Minibinder variants against a subtilisin inhibitor-like protein from Nocardia

The starting design was an 88-residue helical minibinder that lay against a largely hydrophobic patch of strands and loops on its target, a subtilisin inhibitor-like protein from Nocardia.

Target sequence: MTATWHRIISSSALLGLATAAAIATAGSAAAEPRDCVLDRSPTGATGFCPGGDGYFTVEADCIGVFVTRGGIGFGPYRQSSQRHAYAGPHPEMDATQTHPRAECNEFITGHFGIATDARLYETFR

Starting design: SEREARRFRQALEWARGARRAFQRFERTGDADQFERDARRALRRVPDANVRRVLRIITDILVAQVRQGNLGFVKNFIRYFIRFLEGLQ

From binder helix 1, F8 touched target V65 and I72, and A11 met target F74. Helix 3 ran from target F74, whose backbone formed a hydrogen bond with binder N49, past target I63 and I114 to P42. Helix 4 laid the aromatic residues F72, F76, Y79, F80 and F83 over a surface that included target P42, V65, F107 and F112, while its L87 reached target I72. All structures and outcomes here come from computed predictions, not from measured affinities.

1. The edit Y to D at position 79 greatly improved predicted binding. On helix 4, both side chains lay against target F107 and F112. Elsewhere, binder R7 gained contact with target F74 as binder L54 lost it, and binder F76 reached target T43. Aspartate is an unlikely partner for aromatic rings, so removing the bulky tyrosine may have let the binder settle differently. This variant became the working design.

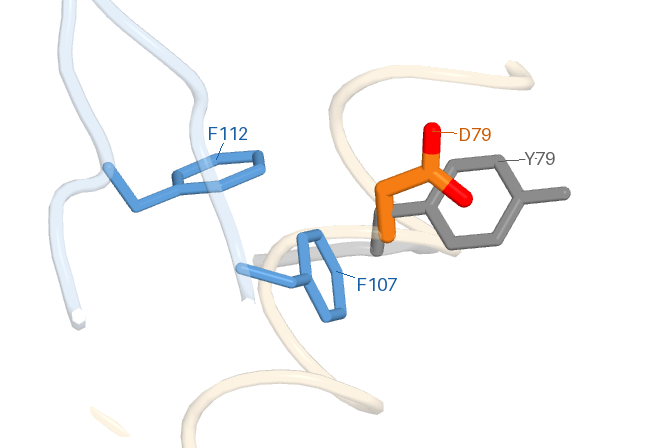
Y to D at position 79, with the old side chain in gray, the new one in orange and target F107 and F112 in blue. Dashes in these pictures mark polar contacts in a single prediction; a bond that most other predictions lack is treated as absent in the text.

2. With D to N at position 79, predicted binding was essentially unchanged. Asparagine, similar in size but neutral, kept the contacts with target F107 and F112. This suggested that the earlier gain owed more to replacing tyrosine than to adding a negative charge. The working design kept D79.

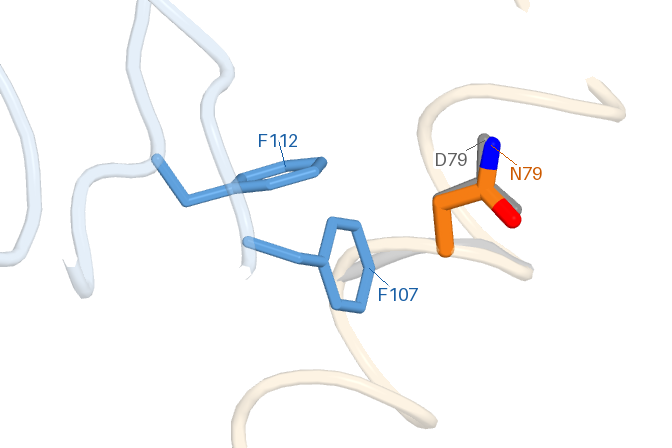
D to N at position 79 beside target F107 and F112, with the old binder laid onto the new pose.

3. Combining I to H at position 57 with F to T at position 72 gave a far poorer predicted binder. Binder I57 had grazed target I63, G64 and I114, and binder F72 had rested on target P42 and T43. The variant could not be placed reliably, so its contacts were unknown. Both edits put polar groups on a mostly nonpolar face, and either could have been responsible. Neither was kept.

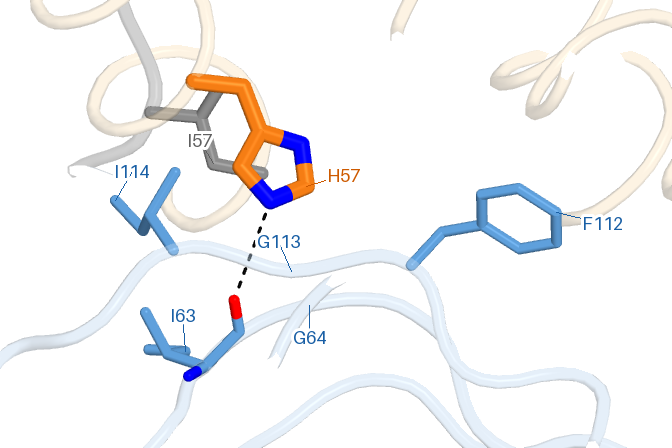
I to H at position 57, with target I63, G64, F112, G113 and I114.

4. The variant with E to R at position 4 and I to V at position 57 was far inferior by the score and was dropped. On helix 1, E4 had formed a hydrogen bond to the backbone of target I72, whereas arginine bonded to the backbone of target G70 and lay along G70 and G71. On helix 3, the shorter valine retained only a light touch on target I114. The shifted bond and the thinner packing were both plausible causes.

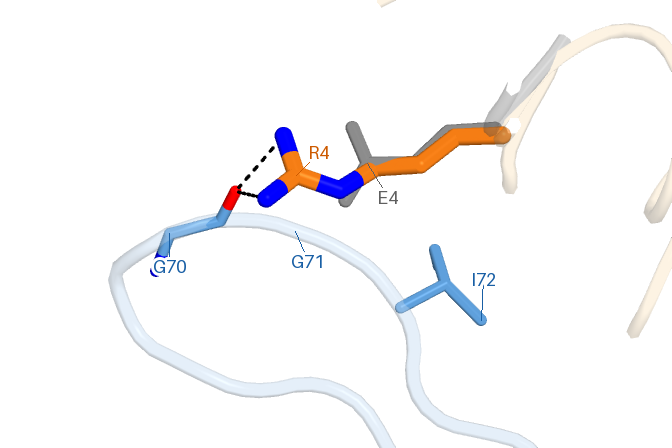
E to R at position 4, near target G70, G71 and I72.

5. After I to L at position 56 and F to D at position 72, the modelled interface deteriorated sharply. Leucine still met target I63, as isoleucine had, but aspartate made no lasting contact where the ring had covered target P42 and T43. Losing that ring seemed the likelier cause, although the paired edits left this unproven. The working design stayed as it was.

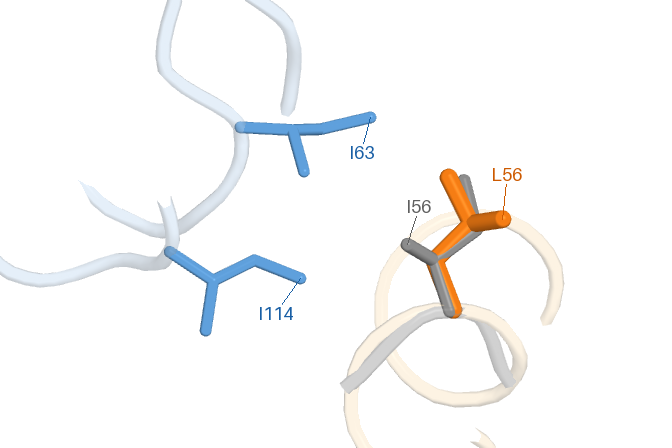
I to L at position 56, with target I63 and I114.

6. On its own, F to H at position 72 was expected to reduce affinity greatly. Histidine held on to target P42 but lost T43, and the nearby binder F76 also left target T43 while gaining G113. Proline rings stack well against aromatic faces, yet a smaller, more polar ring was apparently not enough for this loop. F72 was retained.

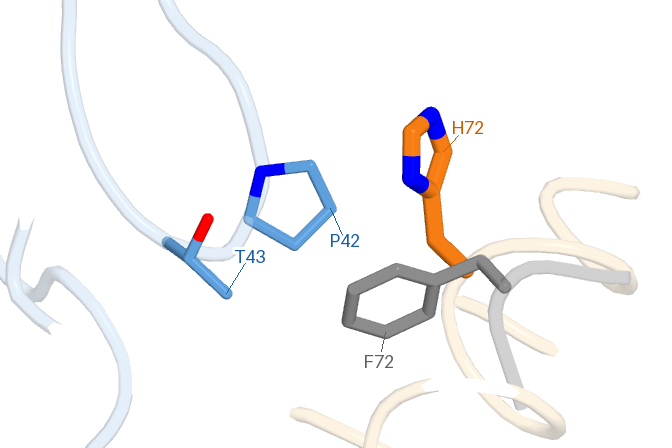
F to H at position 72, next to target P42 and T43.

7. Predicted binding was reduced by L to A at position 87. Near the end of helix 4, leucine had spanned target V67 and I72, while alanine only brushed I72. Binder L84 picked up target V65, but this seemingly did not make up for the lost hydrophobic contact. Leucine stayed in the working design.

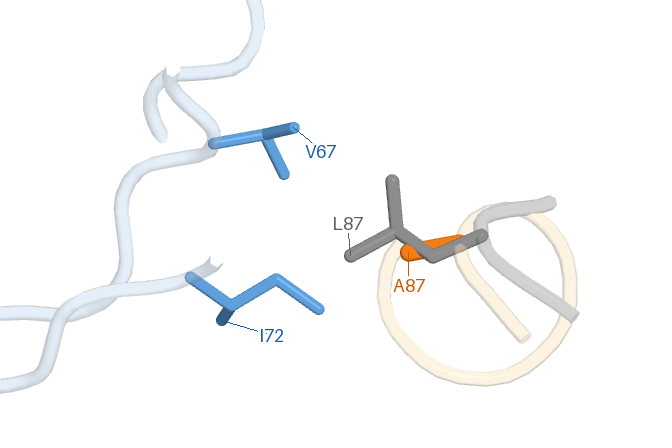
L to A at position 87, with target V67 and I72.

8. Pairing Q to I at position 64 with F to Q at position 76 produced a much poorer predicted binder, which was set aside. Binder position 64 touched target P42 either way. Binder F76 had contacted target T43, F112 and I114, of which glutamine kept only F112, adding a hydrogen bond to target N105. Binder F83 also lost target H111, and binder L87 lost target V67. The new bond probably could not repay the lost aromatic packing, though neither edit was tested alone.

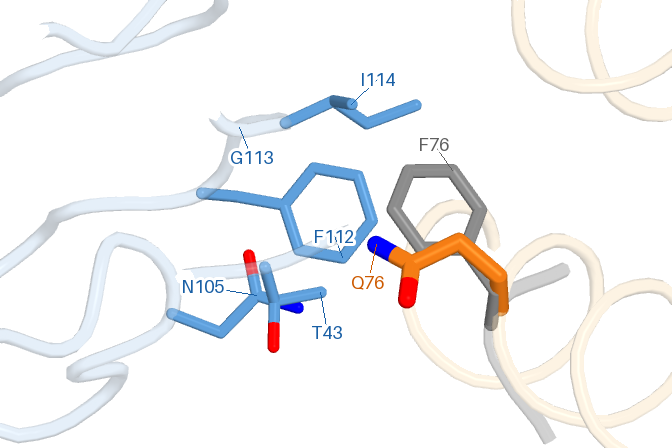
F to Q at position 76, among target T43, N105, F112, G113 and I114.

9. The edit F to H at position 83 was far inferior by the score. This helix 4 phenylalanine had nestled among target V65, F107, G110, H111 and F112. With histidine, no dependable bound arrangement emerged. Burying polar ring nitrogens in such a greasy site would probably be costly. The working design kept F83.

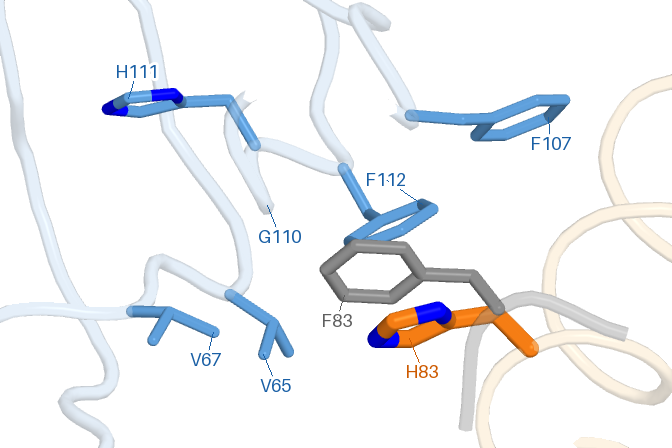
F to H at position 83, with target V65, V67, F107, G110, H111 and F112.

10. Changing E to D at position 4 left predicted binding about the same. The shorter acid gave up the hydrogen bond to the backbone of target I72 and only skimmed target G70, G71 and I72. That bond therefore looked dispensable, making its loss alone an unlikely explanation for variant 4. The edit was not carried forward.

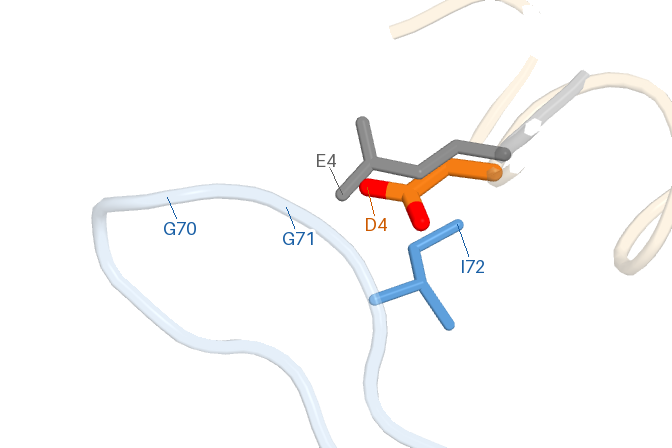
E to D at position 4, beside target G70, G71 and I72.

11. The modelled interface deteriorated with V to T at position 53 and L to E at position 87, and neither was kept. On helix 3, threonine preserved valine's contacts with target I63, G64 and F74 and added a hydrogen bond to the backbone of target G75. Glutamate lost leucine's hold on target V67 and I72. Elsewhere, binder E4 gained packing against target I72, and binder F76 lost target T43. The result echoed variant 7, but a cost from threonine could not be excluded.

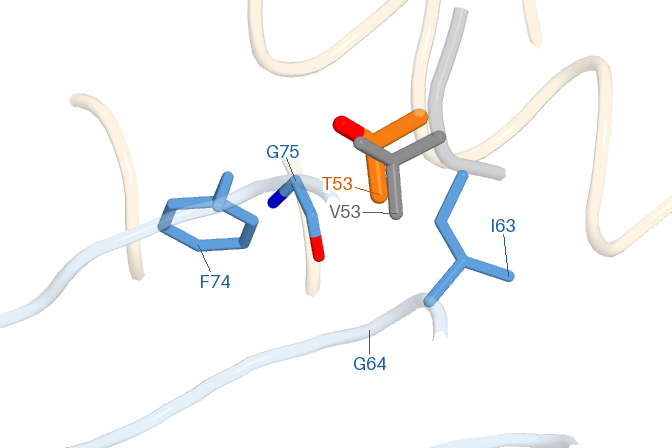
V to T at position 53, with target I63, G64, F74 and G75.

12. Together, F to V at position 8 and N to R at position 49 gave a better predicted binder. Valine still touched target I72. Arginine kept the hydrogen bond to the backbone of target F74 and also lay against that residue, as its long side chain allows. Binder E4 gained packing on target I72, while binder L87 lost target V67. Extra cover for target F74 or less bulk on helix 1 may have helped. Both edits entered the working design.

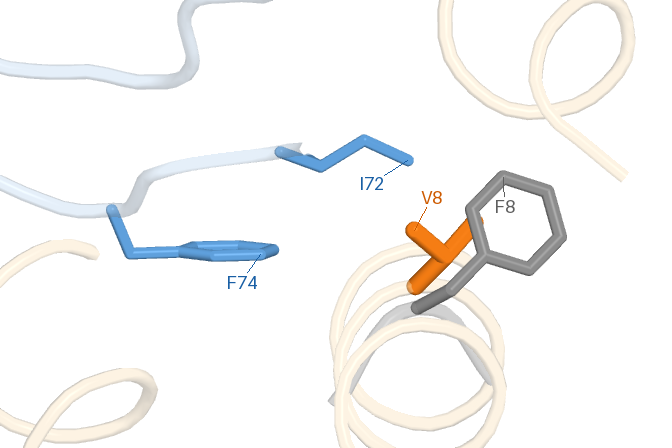
F to V at position 8, near target I72 and F74.

13. The variant with V to I at position 62 was about level with the working design by the score. Neither side chain at this helix 3 position made a persistent contact with the target, so the extra carbon presumably had nothing to add to the interface. V62 stayed.

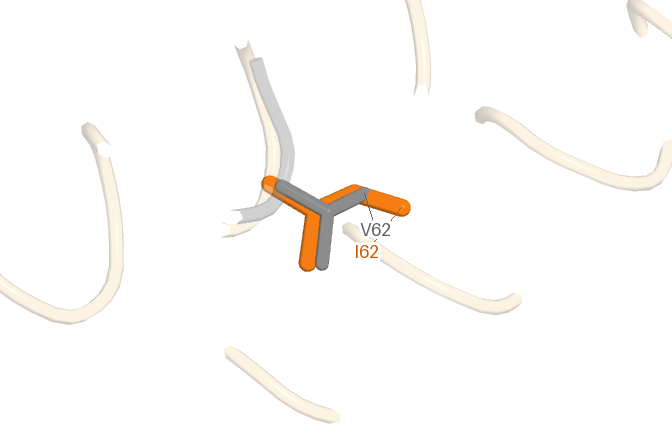
V to I at position 62, with no target residue close enough to be drawn.

14. Predicted binding was greatly reduced by V to D at position 53 together with F to I at position 80. Binder V53 had sat against target I63, G64 and F74, and binder F80 against target V65 and F112. The variant's position on the target was too uncertain to read new contacts. A buried charge, a lost ring or both could have explained the result, and the pair was discarded.

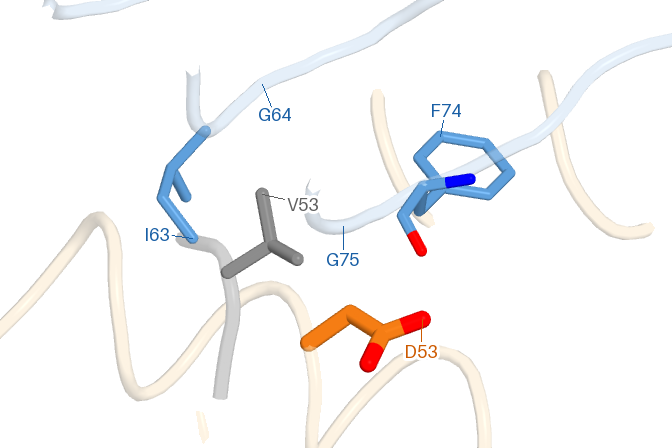
V to D at position 53, with target I63, G64, F74 and G75.

15. With R to L at position 7, predicted binding was effectively unchanged. Both residues leaned on target F74 from helix 1, which suggested that a hydrocarbon stretch sufficed there and the positive charge mattered little. The working design kept R7.

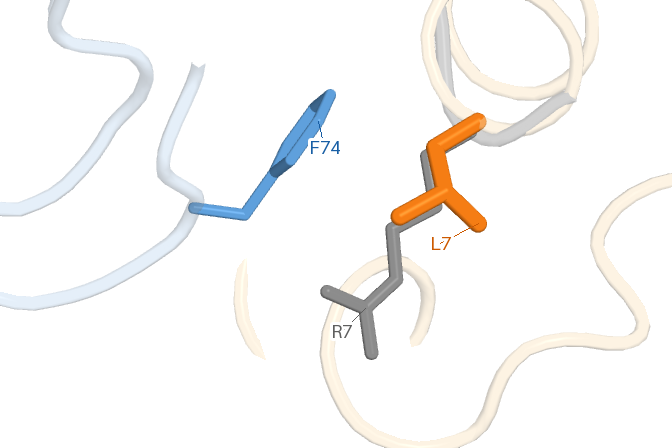
R to L at position 7, next to target F74.

16. Tried again on the updated working design, L to A at position 87 made little difference by the score. Alanine again only grazed target I72, and binder E4 lost its packing on that residue. Unlike in variant 7, leucine had been touching target I72 without reaching V67, so it may have had less to lose. The edit was not adopted.

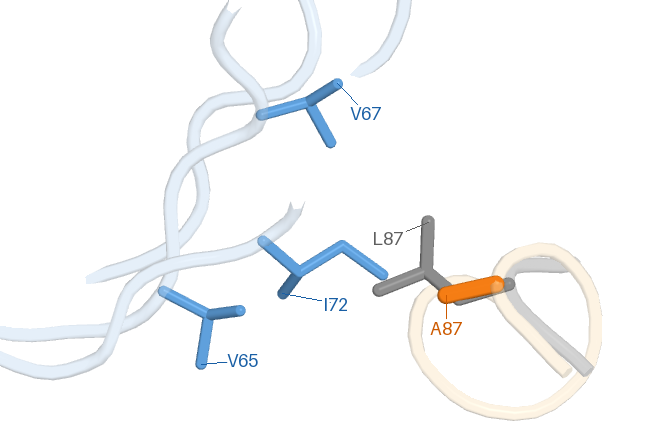
L to A at position 87, with target V65, V67 and I72.

17. The edit I to E at position 56 was expected to leave affinity about the same. Isoleucine had contacted target I63 and I114, and glutamate kept only I63. This helix 3 site may have been open enough for the carbon chain to touch the target while the charge stayed in water. I56 was retained.

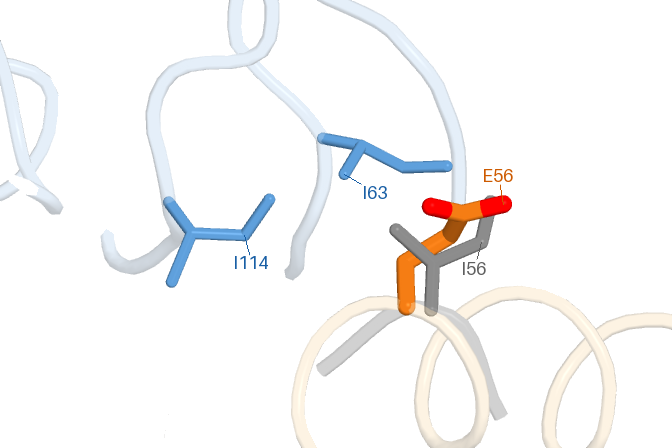
I to E at position 56, beside target I63 and I114.

18. With V to I at position 50 and F to R at position 83, the modelled interface deteriorated severely. Isoleucine kept valine's contact with target F74. Arginine still reached target F107 and F112 but lost V65, G110 and H111. Binder E4, R49 and F76 also lost packing on target I72, F74 and T43, respectively. Given variant 9, replacing F83 was the likelier cause, although the edit at position 50 was never tested alone. Neither was kept.

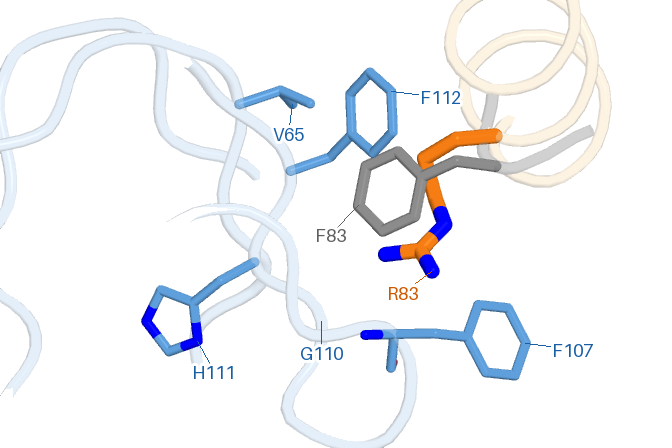
F to R at position 83, among target V65, F107, G110, H111 and F112.

The best design overall was variant 12, carrying F to V at position 8, N to R at position 49 and Y to D at position 79. It was far superior to the start by the score, and its interface was predicted with confidence.

Final design: SEREARRVRQALEWARGARRAFQRFERTGDADQFERDARRALRRVPDARVRRVLRIITDILVAQVRQGNLGFVKNFIRDFIRFLEGLQ

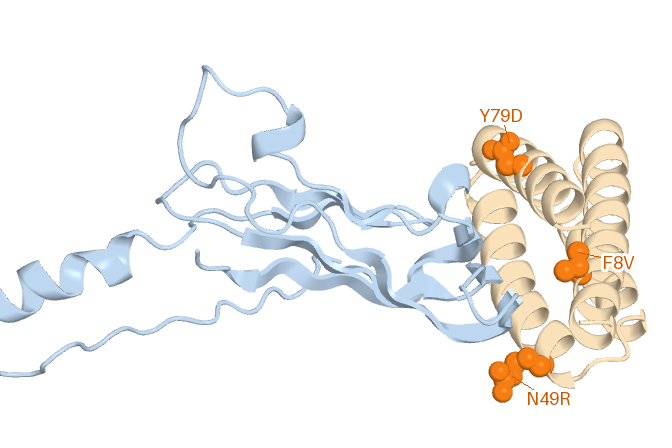
The whole final complex, with the target in pale blue, the binder in pale orange and the side chains that differ from the start as orange spheres.

Against this target, the predictions favored a hydrophobic face built around the phenylalanines of binder helix 4. The clearest cases were F72, on target P42 and T43, and F83, among target V65, F107 and F112. Paired edits also pointed, less firmly, to keeping binder F76 and F80, and the branched nonpolar V53 and I57 on helix 3. At binder position 79, a small polar residue, D or N, was favored over tyrosine. Binder V8 and R49 were favored as a pair beside target I72 and F74, and binder L87 seemed to matter when it also reached target V67.

Binder positions 4, 7, 56 and 62 tolerated D, L, E and I, respectively. What the predictions argued against was a polar or charged replacement for the interface phenylalanines of helix 4, even histidine at position 72 or 83. In the variants tried, a new hydrogen bond did not offset lost hydrophobic packing.